Nanobody substitutions against a DUF551 domain-containing protein

The target is a DUF551 domain-containing protein from Janthinobacterium.

Target sequence: MSKLIEWAPVVRDTNGSYVHPDLPAIDDGDVENVKKWLQSHGLLMQMVWMKSDAPAMFDSHGDGDPCAIAAWQPAPPAGDDWFLLALHESEDGPVAWFARRAPVAQ

Starting nanobody, numbered sequentially along the chain: DVQLVESGGGSVQAGGSLRLSCAASGKTSFIYLMGWFRQAPGKEREGVAAGHRVLGTTYYADSVKGRFTVSLDNAENTVYLQMNSLKPEDTALYYCAASRSILLLTIEPEKFDYWGQGTQVTVSS

Folding the sequences together gives this model.
Amino acid sequence: MSKLIEWAPVVRDTNGSYVHPDLPAIDDGDVENVKKWLQSHGLLMQMVWMKSDAPAMFDSHGDGDPCAIAAWQPAPPAGDDWFLLALHESEDGPVAWFARRAPVAQ
Amino acid sequence: DVQLVESGGGSVQAGGSLRLSCAASGKTSFIYLMGWFRQAPGKEREGVAAGHRVLGTTYYADSVKGRFTVSLDNAENTVYLQMNSLKPEDTALYYCAASRSILLLTIEPEKFDYWGQGTQVTVSS
Repeated sequence: MSKLIEWAPVVRDTNGSYVHPDLPAIDDGDVENVKKWLQSHGLLMQMVWMKSDAPAMFDSHGDGDPCAIAAWQPAPPAGDDWFLLALHESEDGPVAWFARRAPVAQ
Repeated sequence: DVQLVESGGGSVQAGGSLRLSCAASGKTSFIYLMGWFRQAPGKEREGVAAGHRVLGTTYYADSVKGRFTVSLDNAENTVYLQMNSLKPEDTALYYCAASRSILLLTIEPEKFDYWGQGTQVTVSS
């Protein structure tokens, strides 16, 4: 039986990064691989970008503020029961991954 | 634009130890997986060990388990390879490598984006 992914306490490293401890070693070079894996386990994923969520922090980050990501508290997407999967720097800027249970299948 | 610089290579007698270091510089903020590879003359490059900077997890080739230890110093953007109980078959050019992947823990060379120039390790009988 596959390990269930559910809410876990968020413990960020010294750079402000986080990876959910129950995520497997998926090849995330294509984010669709991660989405497909989550979907096969009844989960939806959404990304929240610092540029959209906290534009002032994003501007400070672009100016070289080393604390911007660590201070960032991304808002979950609209709806209930979102939980954090990952929070990290990317080539396109800081990003948070949120998951929630998919609606009951018909 | 990431540069990786290895150091610590050299010659040692069988049974000896060496510690390799690899310092990363440049745009290192999205580098999460760092590892060590080696290539002996006439052989293909093979993975040795890797460490994940966020998860703190490590992965080793079977041939080095129990003898080699990978560790990371995230404050210094440096990965280390402690090599103990060295054997002549460990003689190779050792490379540091890094990956942008946030989830992978692997020693497959095709999954690594950045490579150092290598440092020679020679183990004599």

Every structure and binding outcome here comes from a computed prediction, and none has been measured.

The first candidate makes four substitutions in the nanobody: V to T at position 54, S to N at 101, L to G at 104 and K to D at 111. V54, in CDR2, rests against the target's S17, Y18 and V19. The others are in CDR3, where S101 hydrogen-bonds to target D28, L104 lies against target I26 and D27, and K111 forms a salt bridge with that same D27. This candidate is a far poorer predicted binder than the starting design. The model cannot place it reliably on the target, so there are no new contacts to read. An aspartate facing D27 could turn attraction into repulsion, and glycine has no side chain to pack, but the four effects cannot be separated.

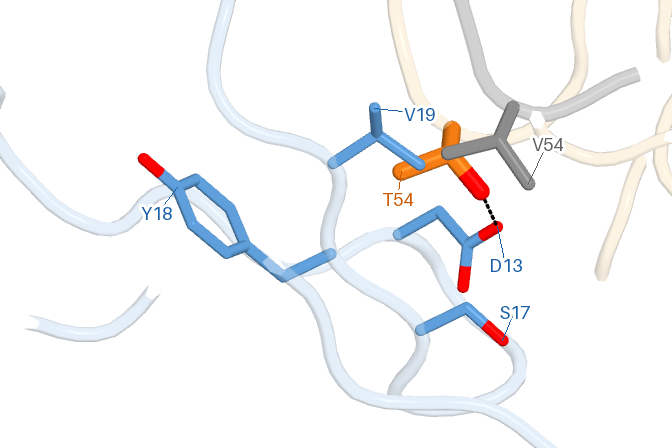
V to T at position 54 beside target D13, S17, Y18 and V19, with the old side chain in gray, the new one in orange and target residues in blue. Each close-up shows one of several predicted models, with close polar atoms joined by dashes; some don't hold up in repeat predictions, and the text doesn't count them.

The second candidate changes Y to D at position 32, in CDR1. The tyrosine leans on target H88 and hydrogen-bonds to the backbone of E89, both in a strand. The substitution is expected to reduce affinity sharply, and no dependable pose emerges. Aspartate is much shorter and brings a negative charge toward an acidic stretch of the target, so it probably replaces neither of the tyrosine's roles.

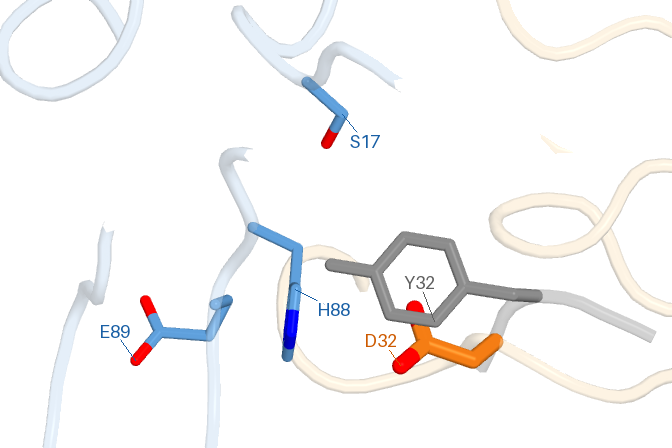
Y to D at position 32, with target S17, H88 and E89.

Next comes R to I at position 53, a CDR2 residue that only grazes target D13. By the score, the candidate is inferior to the starting design, and its placement is uncertain. So faint a contact does not explain the loss. The arginine might offer longer-range attraction to this acidic surface or support the loop's shape.

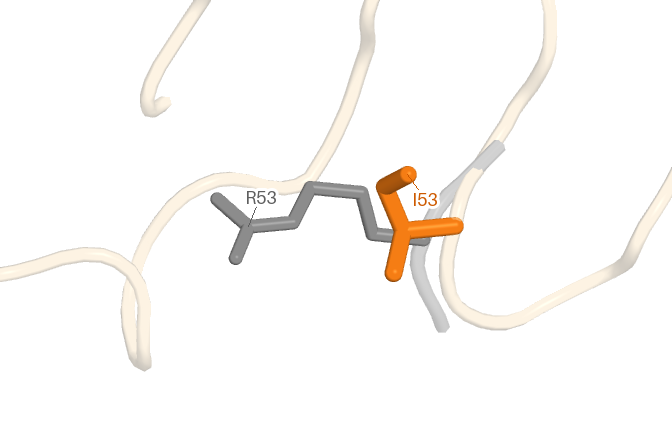
R to I at position 53, with no target residue near enough to be drawn.

The fourth candidate combines F to W at position 30, Y to L at 32, L to R at 55 and L to I at 103. In CDR1, F30 covers target E89 and S90, while Y32 meets H88 and E89. L55 in CDR2 touches target V19. L103 in CDR3 nestles among target I26, D28, V34 and W97, and its backbone hydrogen-bonds to D28. The model rates this candidate less likely to bind and finds no convincing pose. All three loops change where they touch the target, so no single substitution can be blamed.

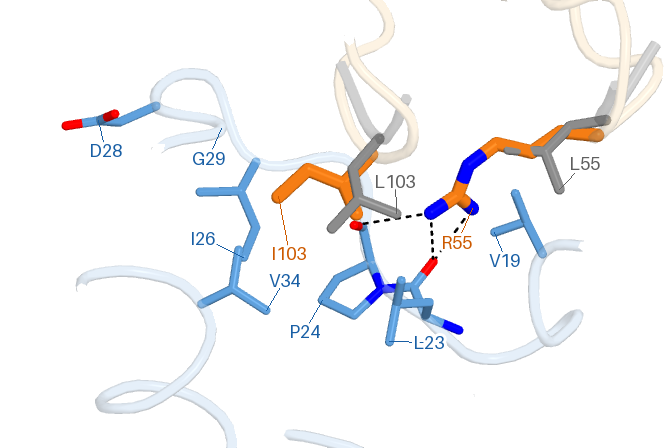
L to I at position 103 and L to R at position 55, with target residues including V19, L23, I26, D28 and V34.

The fifth candidate carries only V to T at position 54, where valine sits against target S17, Y18 and V19. Predicted binding is essentially unchanged, and the starting sequence remains the best design so far. Threonine has nearly the shape of valine, keeps its contacts and adds a hydrogen bond to target D13. That bond may only repay the cost of taking a hydroxyl out of water.

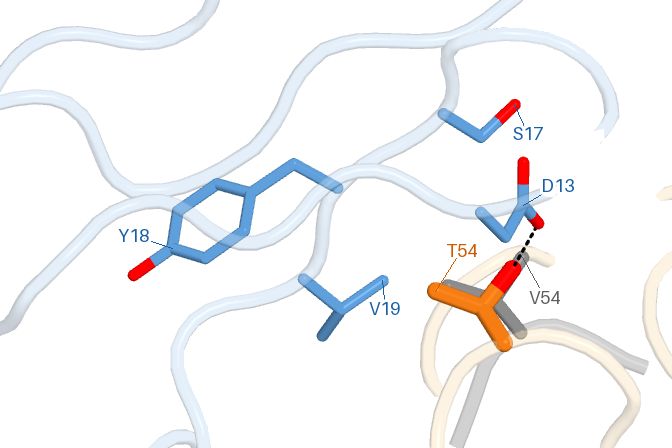
V to T at position 54, next to target D13, S17, Y18 and V19.

Y to L at position 32 is now tried alone, replacing the ring that touches target H88 and bonds to the E89 backbone. The result is much less likely to bind, by the model, and has no trustworthy pose. Leucine is hydrophobic, but its side chain is neither flat nor able to hydrogen-bond. Nonpolar bulk alone appears insufficient here.

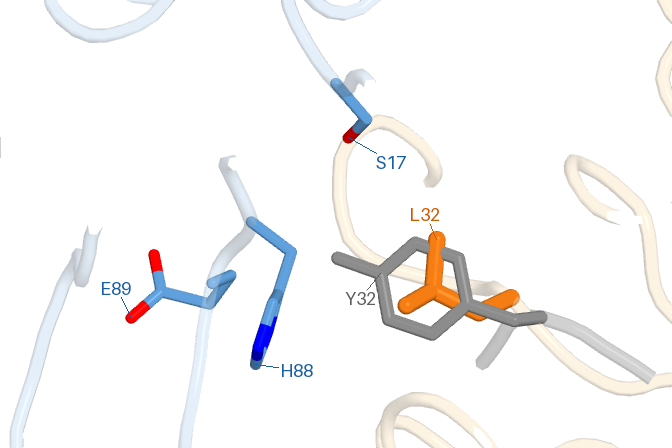
Y to L at position 32, with target S17, H88 and E89.

The seventh candidate makes F to Y at position 30, Y to H at 32, V to T at 54 and D to N at 113. F30 lies on target E89 and S90, Y32 engages H88 and E89, and V54 meets S17, Y18 and V19. D113, in CDR3, has no lasting contact with the target. This is a better predicted binder, and it becomes the best design so far, with all four substitutions carried forward. Y30 touches E89, H32 retains the hydrogen bond to the E89 backbone, and T54 adds packing and a hydrogen bond at D13. N113 still makes no persistent contact. Histidine preserves a ring that can donate a hydrogen bond, and losing a negative charge may suit an acidic target, but neither change is isolated.

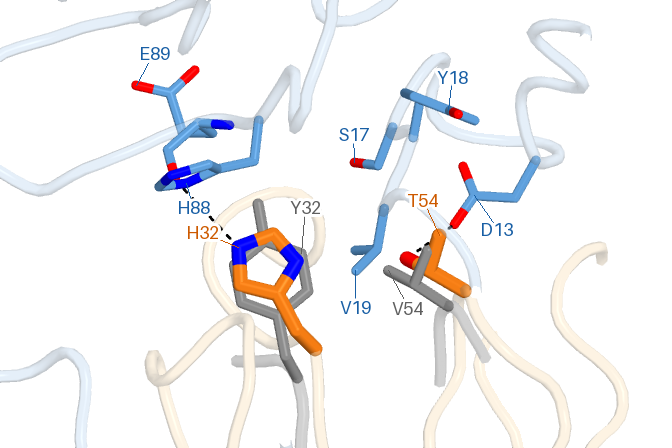
V to T at position 54 and Y to H at position 32, with target D13, S17, Y18, V19, H88 and E89.

The eighth candidate changes T back to V at position 54, where threonine touches target D13, S17, Y18 and V19 and hydrogen-bonds to D13. The substitution is expected to enhance affinity, and this becomes the best design so far. Valine gives up D13 but keeps the other contacts, and the binder's Y30 now reaches target E91. Threonine was neutral in the starting design and is the weaker choice in this one, so its hydrogen bond seems to bring no net benefit. The previous gain therefore probably came from somewhere among positions 30, 32 and 113.

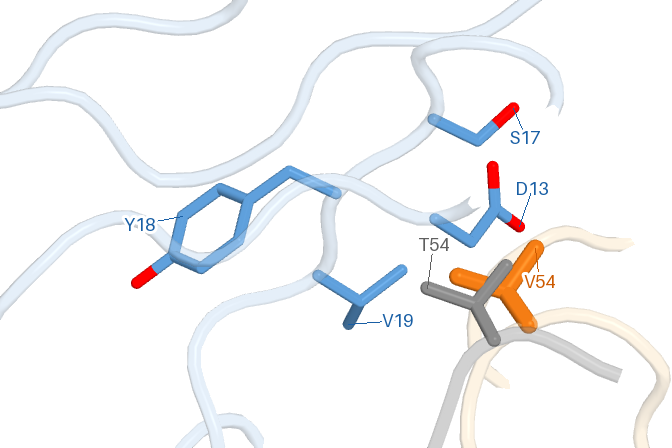
T to V at position 54, beside target D13, S17, Y18 and V19.

The ninth candidate changes L to Y at position 103. In the best design so far, this leucine sits among target L23, D28, V34 and W97, with its backbone bonded to D28. By the score the candidate is greatly inferior, and the model settles on no clear pose. A long, rigid ring ending in a hydroxyl is probably a poor match for this largely hydrophobic pocket.

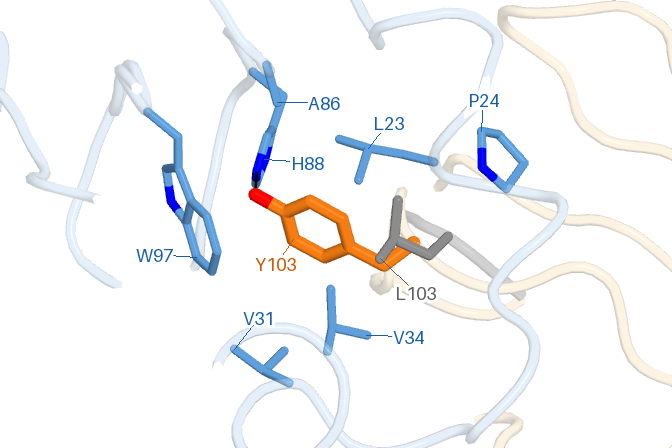
L to Y at position 103, with target residues including L23, V34, H88 and W97.

L to I at position 103 follows, altering the same contact with target L23, D28, V34 and W97. This is a far poorer predicted binder, again without a reliable placement. Isoleucine matches leucine in size and is similarly hydrophobic, but it branches closer to the backbone. Taken with tyrosine, this suggests that the site selects for shape. The early branch might also disturb the backbone hydrogen bond to D28.

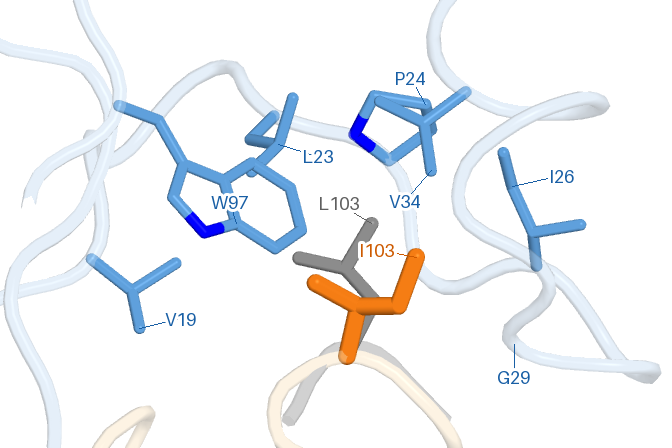
L to I at position 103, with target residues including L23, I26, V34 and W97.

The eleventh candidate changes V to N at position 54, against target S17, Y18 and V19. It is expected to reduce affinity relative to the best design so far. Asparagine hydrogen-bonds to target D13 and still touches V19, but loses S17 and Y18. In CDR1, the binder's S29 also loses target E89, and Y30 loses S90 and E91. Across valine, threonine and asparagine, a compact branched shape that fits the target loop seems to matter more than a bond to D13.

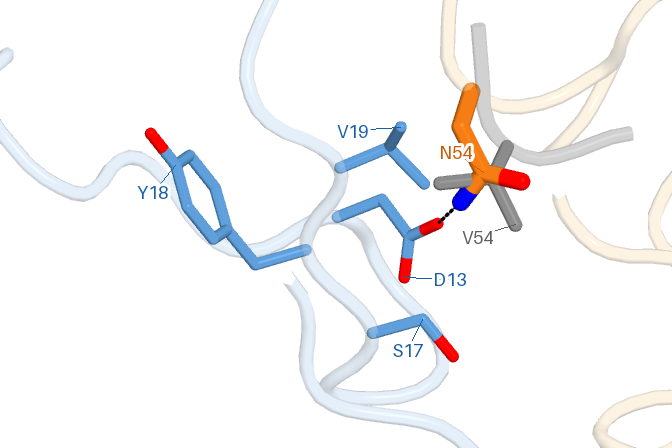
V to N at position 54, with target D13, S17, Y18 and V19.

The twelfth candidate changes H to N at position 32, where histidine hydrogen-bonds to the backbone of target E89. The model finds it less likely to bind. N32 makes no stable contact, and CDR3 adjusts, with L104 gaining target A25 while L103 loses target V34. Asparagine can donate a hydrogen bond, but it may be too short to deliver one here.

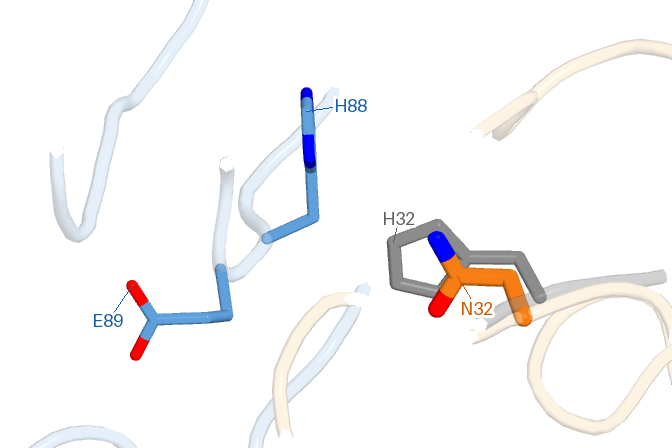
H to N at position 32, near target H88 and E89.

Then comes H to Q at position 32, again replacing the side chain bonded to the target's E89 backbone. This candidate is markedly inferior by the score, and its pose is unresolved. Glutamine reaches farther than asparagine, so length cannot be the whole explanation. A rigid ring may hold the hydrogen-bonding group in place better than a flexible amide does.

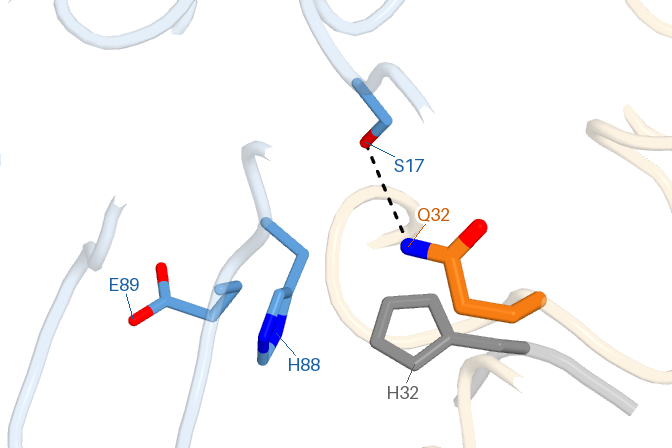
H to Q at position 32, with target S17, H88 and E89.

The fourteenth candidate changes I to Q at position 102 in CDR3. The isoleucine fits against target V19, H88 and W97, and its backbone hydrogen-bonds to D28. A large drop in affinity is expected, and the model offers no credible pose. Glutamine would put a polar amide against a valine and two rings, probably giving up hydrophobic packing with little in return.

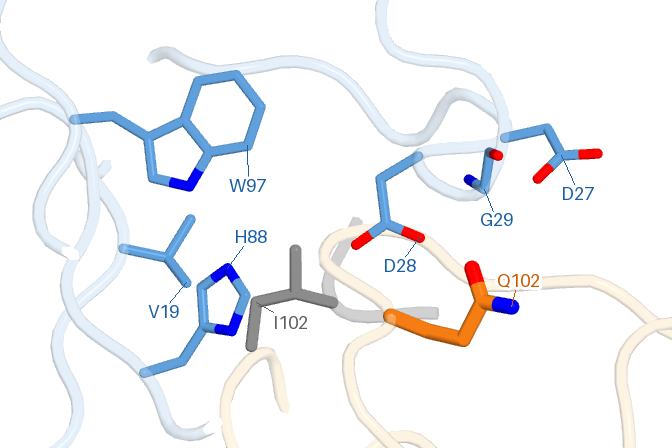
I to Q at position 102, with target residues including V19, D28, H88 and W97.

The fifteenth candidate combines V to T at position 54, L to V at 55, L to F at 103 and L to F at 104. V54 and L55 share target V19, with V54 also on S17 and Y18. L103 occupies the pocket by target L23, D28, V34 and W97, and L104 lies along I26 and D27. The combination is far less likely to bind, by the model, and cannot be placed with confidence. Phenylalanine at 103 is a plausible cause, given that position's sensitivity, but the other substitutions may contribute.

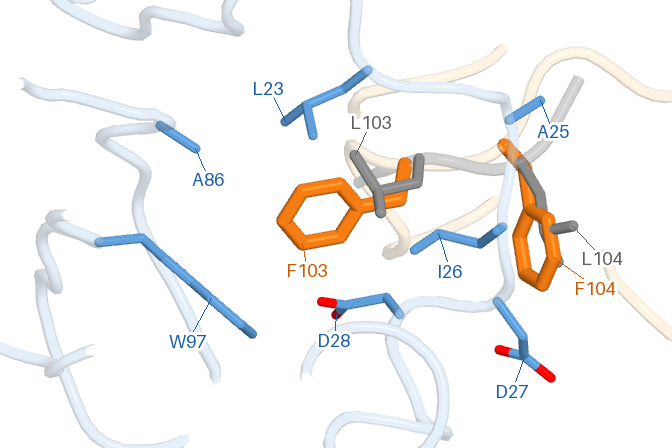
L to F at positions 103 and 104, with target residues including L23, I26, D27, D28 and W97.

The sixteenth candidate changes Y to I at position 30, where the ring spans target E89, S90 and E91. It is superior by the score and takes over as the best design so far. I30 touches S90 and E91 but no longer E89. A smaller nonpolar side chain may settle more easily against this turn, although the contacts alone do not account for the gain.

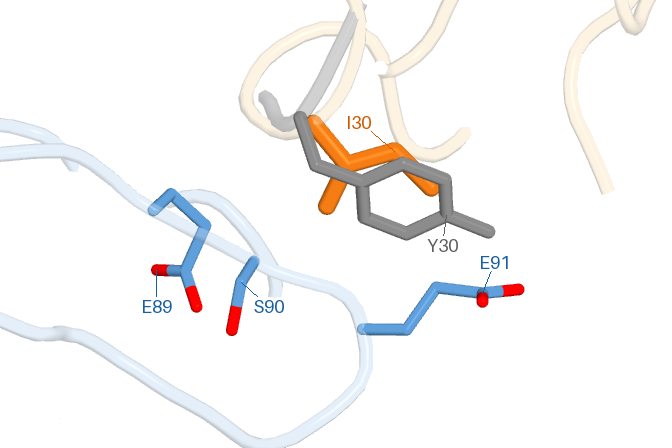
Y to I at position 30, against target E89, S90 and E91.

The seventeenth candidate makes H to Y at position 32, V to Q at 54, I to T at 102 and L to E at 103. H32 currently touches target H88 and bonds to the E89 backbone, and V54 meets S17, Y18 and V19. I102 rests on target V19, H88 and W97, and L103 on L23, I26, D28, V34 and W97, with both backbones bonded to D28. This is a much poorer predicted binder, with no reliable pose of its own. Three hydrophobic contacts turn polar at once, and glutamate would sit in a nonpolar pocket near D28. These are likely burdens, though their shares are unknown.

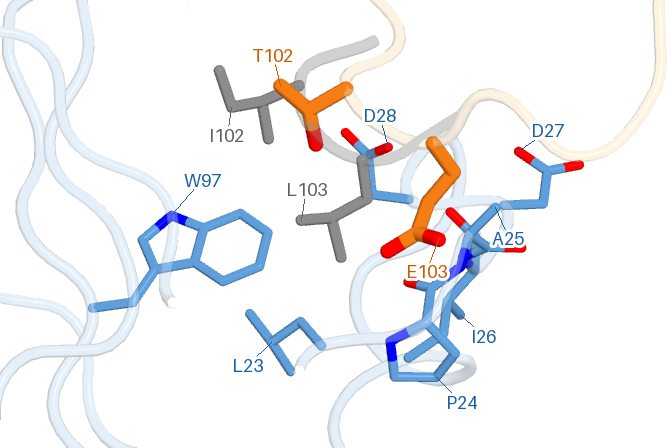
L to E at position 103 and I to T at position 102, laid onto the earlier design's pose, with target residues including L23, I26, D28 and W97.

The eighteenth candidate changes H to K at position 32, replacing the ring that touches target H88 and bonds to the E89 backbone. The substitution is expected to reduce affinity. Lysine keeps both interactions and adds a hydrogen bond to H88. Elsewhere, however, the binder's I30 loses target S90, and K111 no longer packs against target D27. A flexible chain may pay more to hold its position than a ring does, which would fit the predicted preference for histidine or tyrosine here.

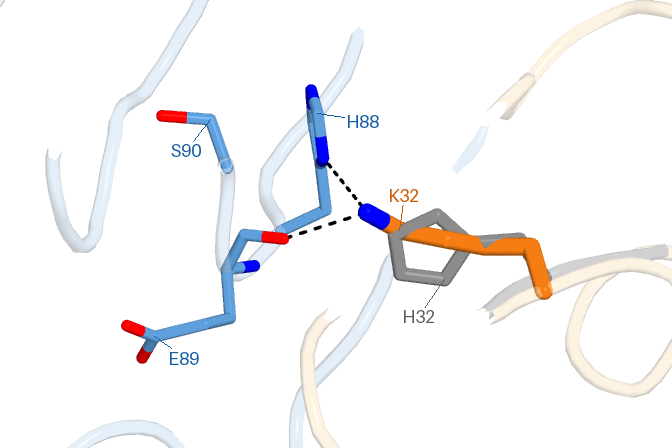
H to K at position 32, with target H88, E89 and S90.

The best design overall is the sixteenth candidate, which differs from the start by F to I at position 30, Y to H at 32 and D to N at 113. It is a far better predicted binder than the starting nanobody, although confidence in its modelled interface is only moderate.

Final sequence: DVQLVESGGGSVQAGGSLRLSCAASGKTSIIHLMGWFRQAPGKEREGVAAGHRVLGTTYYADSVKGRFTVSLDNAENTVYLQMNSLKPEDTALYYCAASRSILLLTIEPEKFNYWGQGTQVTVSS

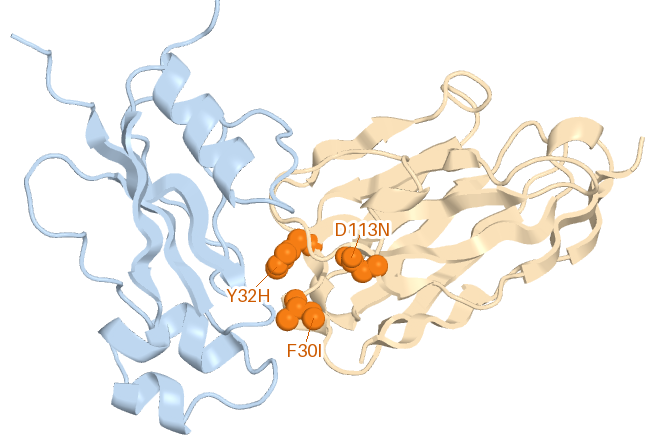
The whole final complex, with the target in pale blue, the binder in pale orange and the side chains that differ from the start as orange spheres.

Against this target, the predictions favor a hydrophobic CDR3 core, with the binder's I102 on target V19, H88 and W97 and its L103 in the pocket lined by L23, I26, V34 and W97. Both backbones hydrogen-bond to target D28. Around them, the binder's L104 covers I26 and D27, S101 bonds to D28, and R100 and K111 form salt bridges with E91 and D27, although these four positions are never tested individually.

In CDR1, the predictions favor a hydrogen-bonding ring at position 32, histidine or tyrosine, facing target H88 and the E89 backbone, and isoleucine over tyrosine at position 30 against S90 and E91. In CDR2, they favor compact valine at 54 against target S17, Y18 and V19, with R53 and L55 retained. They argue against glutamine at 102, even a conservative replacement at 103, the non-ring side chains tried at 32, and trading close packing at 54 for a hydrogen bond to D13. Adding negative charge near this acidic surface also looks unfavorable, though that evidence is mixed with changes in shape.